The target is NimA, a bacterial nitroimidazole reductase of the pyridoxamine 5'-phosphate oxidase superfamily. The binding site spans strands, helices and the loops between them, mixing nonpolar patches with several positively charged side chains.

Target sequence, which may cover just one domain: MRKDVTDDPAIVAEVLRAAEFMSLAVQDAQGLYCVPVNFACRDGVLFFHSAKKGRKIEALRRAEAAGTSVAFSAATDLKVKTGDKACQWGYTFRCVLGSGTVRELSDPAEARAGLGVIMAKYAGSDDFPYDEGILTKTAVLALRVGQATARLKLA

Starting sequence of the 65-residue minibinder: MTYEFDTLEEAKAFLEEQGAKLILFDFDDGDDPDSDSVEIYFSKENGKFWQLIAGDDLVEVHELR

Computed backbone of the complex, before any changes:
């Protein structure tokens, strides 16, 4: 494994905690579909939401039914490094590449818990109103990470 | 409480008037006319959460309690 790449779960989890969103790559009838989602990671599971109708959710349901992997990537802390000479210019960043299996959370209690994980990241608290209306139109999905590596380009 | 709008622009203007900021986006570039978009907004000023649902002919904003 390259020196700037690790599969250490703690490092992978920290990059995923810091990243604002991830891109999902999933196969559907039209080909490869790549789409960004908000997400939150807990215990090796990436939780995210979707509308219950559309290409994204249909592709994910197909992947679940077939048991096929969904790929993801997330990057954070992107900075352009500058200098007096062109050879001194570059990037610093942290990113994760990975894949796993998805499941739509059809049980209302499980979906509410997953949404709570997401809300803790983006709203700073999972203590918000969980009325039945929010889950009527909102699907909550879980991607169980099967394989992930982090790359840290810090200097 | 449910508010209905003819356009996404009007619904977003309403949310801005409520001091609500987008916290969960929903992006899907499929051409399916039945596709929905479901986004969550939050206002720090009054602690309220809002759900924006953009469907075929109607845009709804739901005040979450």
């Amino acid at each position: 494994m390259r020196k700037d790449v690790t599969d250490d779960p703690a490092i992978v989890a920290e990059v995923l905690r810091a990243a604002e969103f991830m891109s999902l790559a999933v196969q559907d009838a039209q080909g490869l579909y790549c789409v960004p989602v908000n997400f939150a990671c807990r215990d090796g599971v990436l939780f995210f939401h979707s509308a219950k109708k559309g290409r994204k959710i249909e592709a994910l349901r197909r992947a679940e039914a077939a048991g096929t992997s969904v790929a993801f990537s997330a990057a954070t802390d992107l900075k352009v490094k500058t200098g007096d000479k062109a050879c001194q210019w570059g990037y610093t960043f942290r990113c994760v590449l990975g894949s796993g299996t998805v499941r739509e959370l059809s049980d209302p209690a499980e979906a509410r818990a997953g949404l709570g994980v997401i809300m803790a990241k983006y709203a700073g608290s999972d203590d918000f109103p969980y009325d039945e209306g929010i889950l009527t139109k909102t699907a909550v999905l879980a991607l169980r990470v099967g394989q992930a590596t982090a790359r840290l380009k810090l200097a | 409480m449910t508010y209905e709008f003819d356009t996404l622009e009007e619904a977003k203007a309403f949310l801005e008037e409520q001091g609500a900021k987008l916290i969960l986006f929903d992006f899907d570039d499929g051409d399916d006319p039945d596709s929905d978009s479901v986004e969550i907004y939050f206002s720090k000023e009054n602690g309220k959460f809002w759900q924006l649902i953009a469907g075929d002919d109607l845009v709804e904003v739901h005040e979450l309690r």

Every structure and binding effect described here is computed, and none is an experimental observation. Each trial makes replacements in the parent sequence, the best design up to that point.

## Trial 1: L24->D

Binder L24, on the second strand, rests against target N38, H49, I118, M119 and Y122. With L24->D, predicted affinity is much lower, and the binder has no reliable placement on the target. Aspartate probably loses nonpolar contact while bringing a charge into a spot where shedding water is costly.

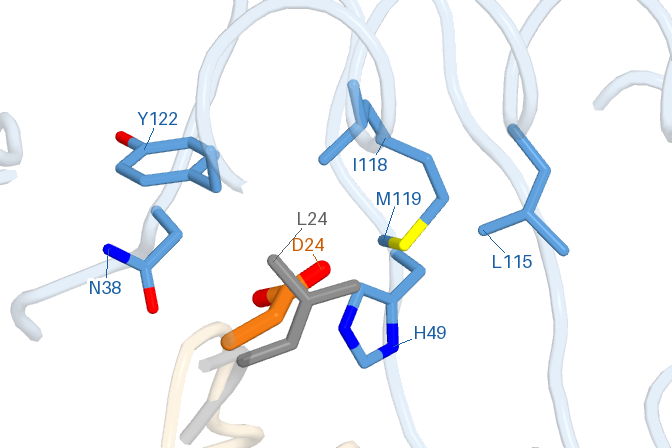
L24->D near target N38, I118 and Y122, with the old side chain in gray, the new one in orange and target residues in blue. Throughout, dashed lines are the polar contacts of just the one model drawn; the text counts only contacts that most of the models share.

## Trial 2: D26->W/F49->R

Binder loop residue D26 hydrogen-bonds to the backbone of target A51 and forms a salt bridge with target K56. Binder F49, on the fourth strand, touches target M119, A123, F128 and P129. The pair is predicted to impair binding severely, leaving no dependable model of the complex. Either the lost carboxylate or a charge on a nonpolar patch could be responsible.

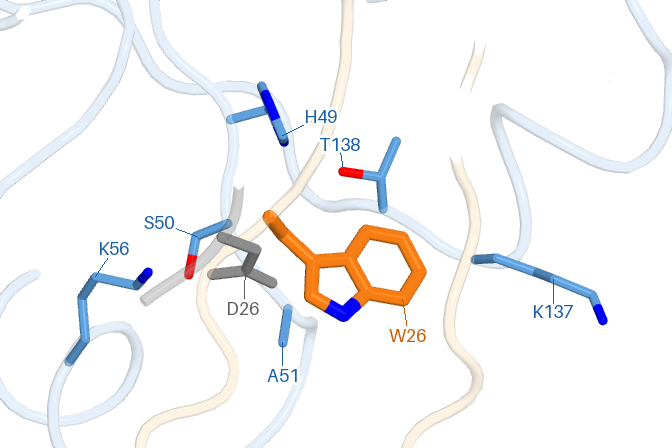
D26->W beside target H49, A51 and K56.

## Trial 3: L24->I

L24->I puts an isomer in place of the leucine that meets target N38, H49, I118, M119 and Y122. Predicted binding is essentially unchanged, so the parent sequence stays. Isoleucine keeps these neighbors except M119, which binder I40 picks up while leaving target I134. Similar size and nonpolar character seem to be enough here.

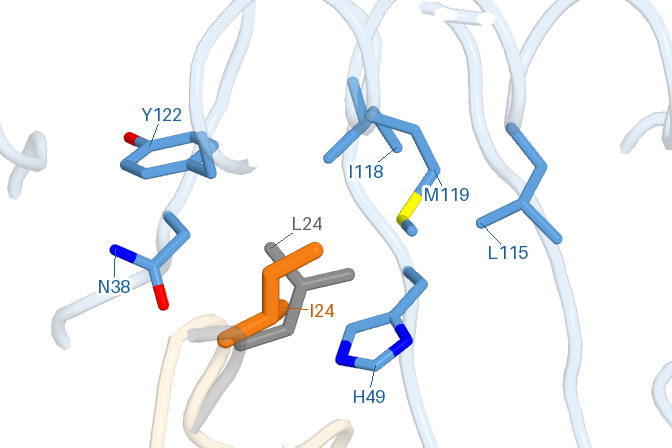
L24->I among target N38, H49, I118 and Y122.

## Trial 4: L24->D/S35->N

Binder L24 lies against target I118, M119 and Y122, while loop residue S35 only brushes target K53, G54 and R55. The modelled interaction gets far weaker, with no trustworthy arrangement of the two chains. L24->D alone has the same effect, so it suffices as an explanation, and S35->N offers no evident rescue.

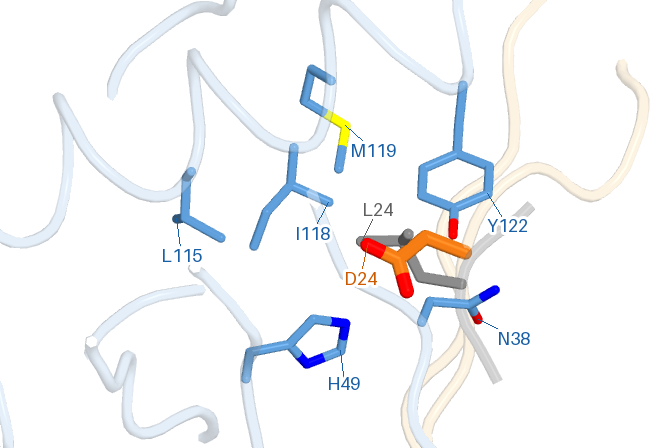
L24->D with target H49, I118, M119 and Y122.

## Trial 5: Q51->F

Binder Q51, on the fourth strand, touches target I134 and hydrogen-bonds to its backbone and to target T138. Q51->F is predicted to improve binding and enters the parent sequence.

The ring reaches target L115, M119 and I134, and binder V38 and I40 gain contacts too. Covering these nonpolar helix side chains apparently outweighs the loss of glutamine's hydrogen bonds and of a salt bridge between binder D36 and target K53.

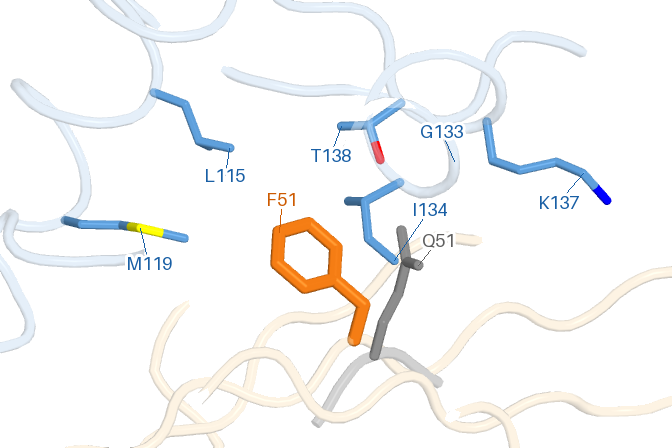
Q51->F near target L115, M119, I134 and T138.

## Trial 6: V38->K

On the third strand, binder V38 sits against target H49, A51 and T138, and its backbone hydrogen-bonds to that histidine. V38->K is expected to reduce affinity sharply, and the binder's position becomes uncertain. Lysine is probably too long for this space, and its charge may be unwelcome near target K137.

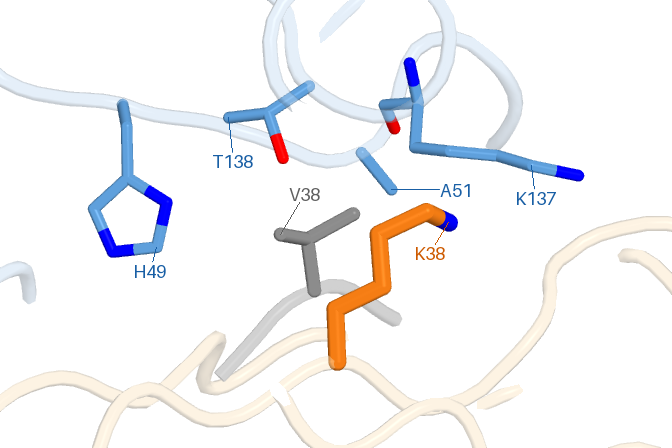
V38->K among target H49, A51, K137 and T138.

## Trial 7: L24->F/D28->G

Binder L24 now contacts target N38, I118 and Y122. Binder loop residue D28 hydrogen-bonds to target Y33 and to the backbone of target R55 and K56. Predicted binding is much weaker with both replaced, and no clear binding mode emerges. The ring may crowd position 24, or glycine may release the loop by removing its anchoring side chain.

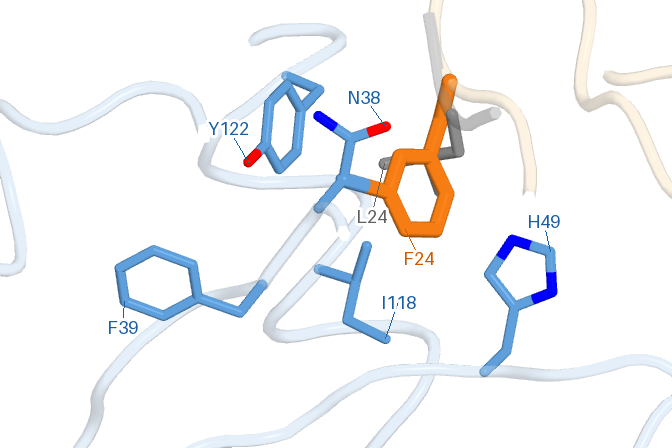
L24->F near target N38, H49, I118 and Y122.

## Trial 8: I53->Q

Binder I53, on the fourth strand, leans on target K137. I53->Q leaves predicted affinity about level and is not kept. Glutamine preserves the contact and adds a hydrogen bond to the lysine, while neighboring contacts shift in both directions. Lysine has a hydrocarbon stem and a polar tip, which may be why either partner suits it.

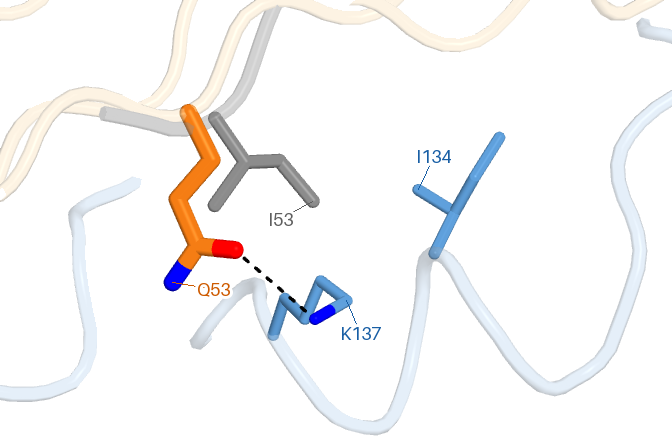
I53->Q next to target I134 and K137.

## Trial 9: F25->H/D26->Q

Binder loop residue F25 covers target F21, P36, V37 and N38, and the adjacent D26 bonds to target A51 and K56. The modelled interaction gets much weaker, to the point that the complex cannot be placed reliably. Histidine is a more polar ring and glutamine cannot form a salt bridge, so either could undermine the loop.

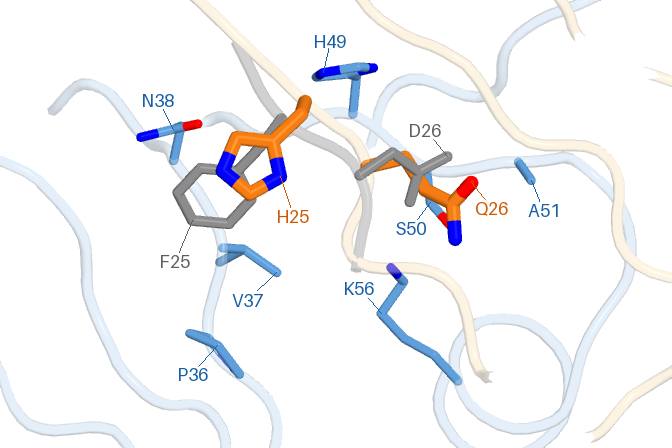
F25->H/D26->Q with target P36, V37, N38, A51 and K56.

## Trial 10: F42->L

Binder F42, on the third strand, touches target A123. Predicted binding holds steady with F42->L, and the parent sequence is retained. Leucine has no lasting contact with the target, suggesting that the ring's contact with alanine contributes little.

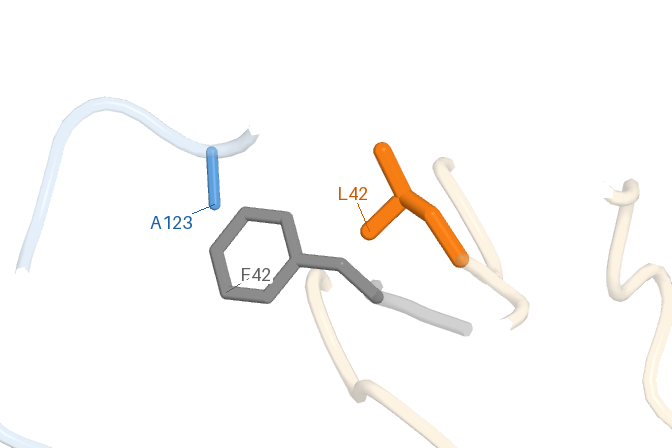
F42->L beside target A123.

## Trial 11: F27->W/I40->N

Binder F27 lies on target V35 and P36, with a backbone hydrogen bond to target K56. Binder I40, on the third strand, meets target M119. Together the replacements are expected to reduce affinity greatly, and no convincing complex remains. Tryptophan may be too bulky, or asparagine too polar beside methionine; this trial cannot distinguish the two.

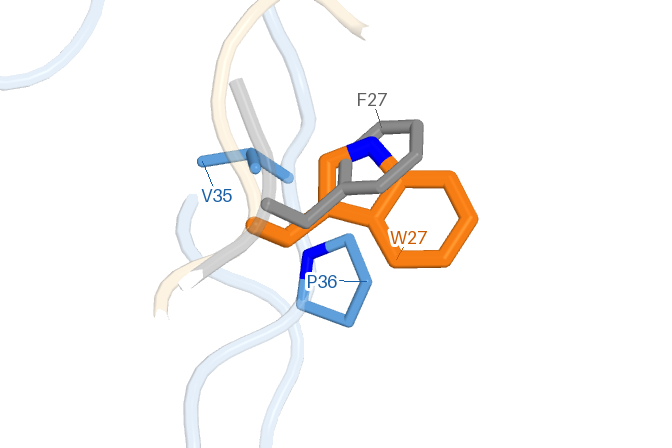
F27->W near target V35 and P36.

## Trial 12: E60->D/L64->F

On the binder's fifth strand, E60 grazes target K137, while L64 touches target F128, P129, D131 and I134. Predicted affinity is lower for this pair.

Aspartate makes no sustained target contact, and phenylalanine keeps only D131 and I134. Binder F51 also loses target L115, although the salt bridge from binder D36 to target K53 returns. The rigid ring may fit the target loop less well, but the shorter acid could also contribute.

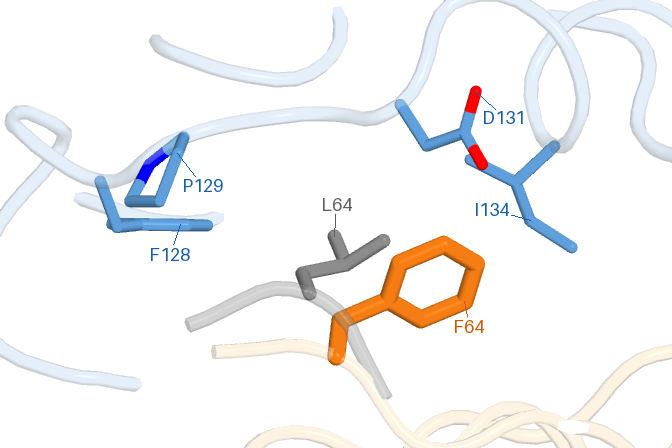
L64->F with target F128, P129, D131 and I134.

## Trial 13: L24->R/D34->E

Binder L24 is nestled against target N38, I118 and Y122, whereas loop residue D34 barely reaches target K53 and G54. These replacements are predicted to impair binding heavily, with no settled position for the binder. Arginine is the likelier cause, since aspartate also fares poorly here and D34->E is a conservative change, but neither is tested alone.

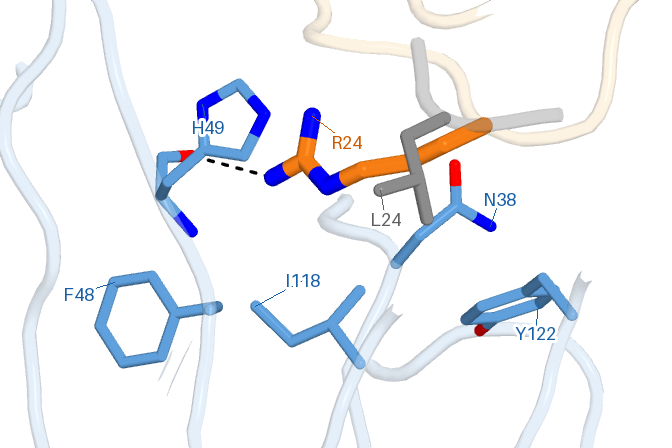
L24->R near target N38, H49, I118 and Y122.

## Trial 14: D31->E/F49->V

Binder loop residue D31 has no persistent target contact, and binder F49 touches target M119, A123 and F128. Predicted binding is much stronger, and both replacements join the parent sequence.

E31 likewise stays clear of the target, while V49 keeps M119 and F128. Binder F51 and L64 gain target Y130, and binder H62 gains target G133, though F51 loses target L115. A smaller nonpolar side chain at position 49 may let the target loop settle closer, but an indirect effect of E31 cannot be excluded.

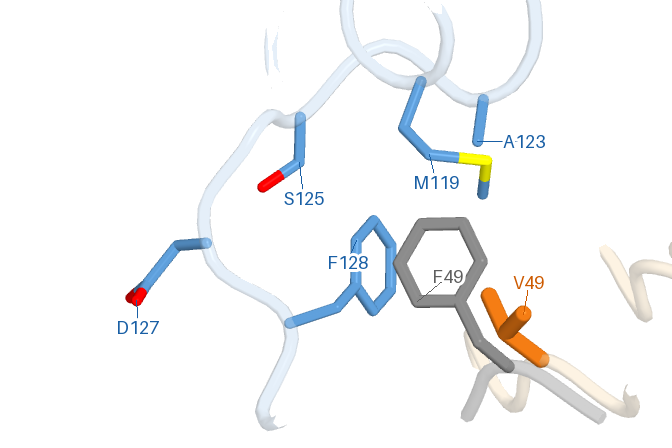
F49->V beside target M119, A123 and F128.

## Trial 15: F51->Q

Binder F51 now rests on target Y130 and I134, and F51->Q restores the starting residue. The modelled interaction gets far weaker.

Glutamine recovers its hydrogen bonds to target I134 and T138 but lacks the Y130 contact. Farther away, binder D28 loses its close fit against target R55, and binder D29 loses target Y33. As in trial 5, a ring seems more valuable here than the hydrogen bonds.

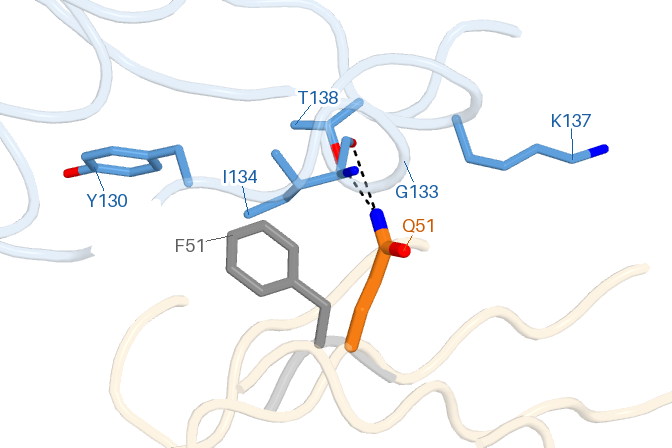
F51->Q among target Y130, I134 and T138.

## Trial 16: D28->N/L64->I

Binder D28 hydrogen-bonds to target Y33 and the backbone of target R55 and K56, while binder L64 meets target P129, Y130 and I134. The combination is expected to reduce affinity.

Asparagine holds no stable target contact, and isoleucine retains only Y130. Binder F25 also loses its fit against target P36, V37 and N38. Backbone NH groups suit a charged acceptor, so neutralizing D28 plausibly loosens the loop, though I64 may share the cost.

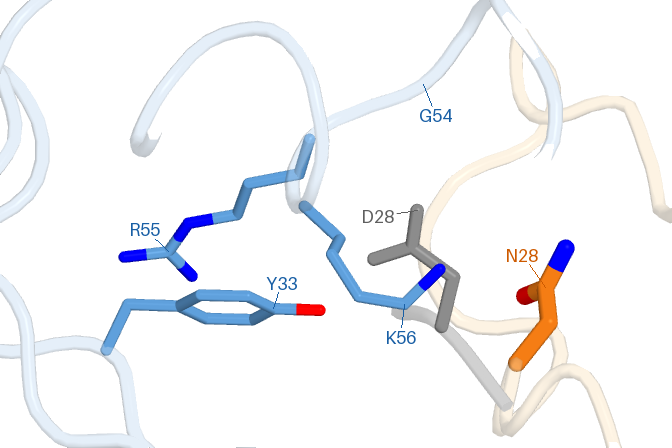
D28->N near target Y33, R55 and K56.

## Trial 17: G30->P/F42->M

Binder loop residue G30 has no regular contact with the target, and binder F42 touches target A123. Predicted affinity is higher, and both replacements are carried forward.

P30 still makes no steady contact, and M42 keeps A123. Elsewhere, binder I23 gains target A123, binder F51 regains target L115, and binder I53 reaches target I134. Proline may stiffen the loop, or flexible methionine may ease the fit, but the contacts do not settle which matters.

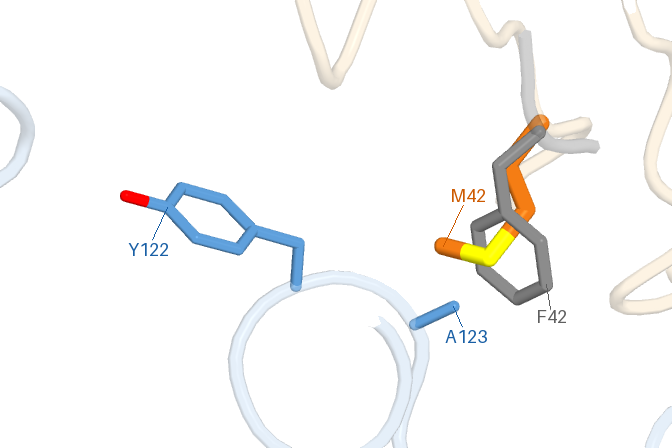
F42->M beside target Y122 and A123.

## What this target wants

The best design comes from trial 17 and carries G30->P/D31->E/F42->M/F49->V/Q51->F. Its predicted binding is much stronger than that of the starting design, and its interface is modelled with confidence.

Final sequence: MTYEFDTLEEAKAFLEEQGAKLILFDFDDPEDPDSDSVEIYMSKENGKVWFLIAGDDLVEVHELR

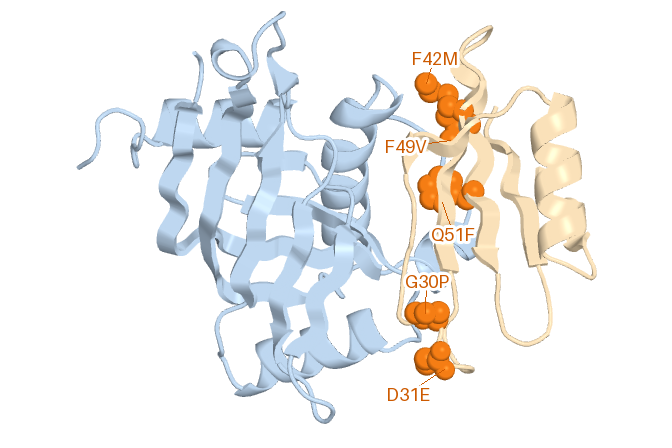
The final complex, with the target in pale blue, the binder in pale orange and side chains that differ from the start as orange spheres.

The predictions favor a nonpolar binder face against the target's helices and the loop between them. The clearest preference is for phenylalanine over glutamine at binder position 51, against target L115, Y130 and I134. Binder position 24 suits leucine or isoleucine beside target I118 and Y122, and V38 fits against target H49, A51 and T138. Valine at binder position 49, with I40 and L64, covers target M119, F128 and Y130, although its advantage is seen only alongside E31.

The binder loop appears to need both rings and acids: F25 and F27 over the target strand around P36, D26 paired with target K56, and D28 bonded to target Y33 and the backbone of R55 and K56. The evidence for these comes from paired replacements, so their individual weights are uncertain. Binder positions 42 and 53 allow more variation.

The models argue most directly against aspartate at binder position 24, lysine at 38 and glutamine at 51. More tentatively, they discourage removing the charge from binder D26 or D28, putting polar side chains at 40 or 49, and adding bulk at 24, 27 or 64.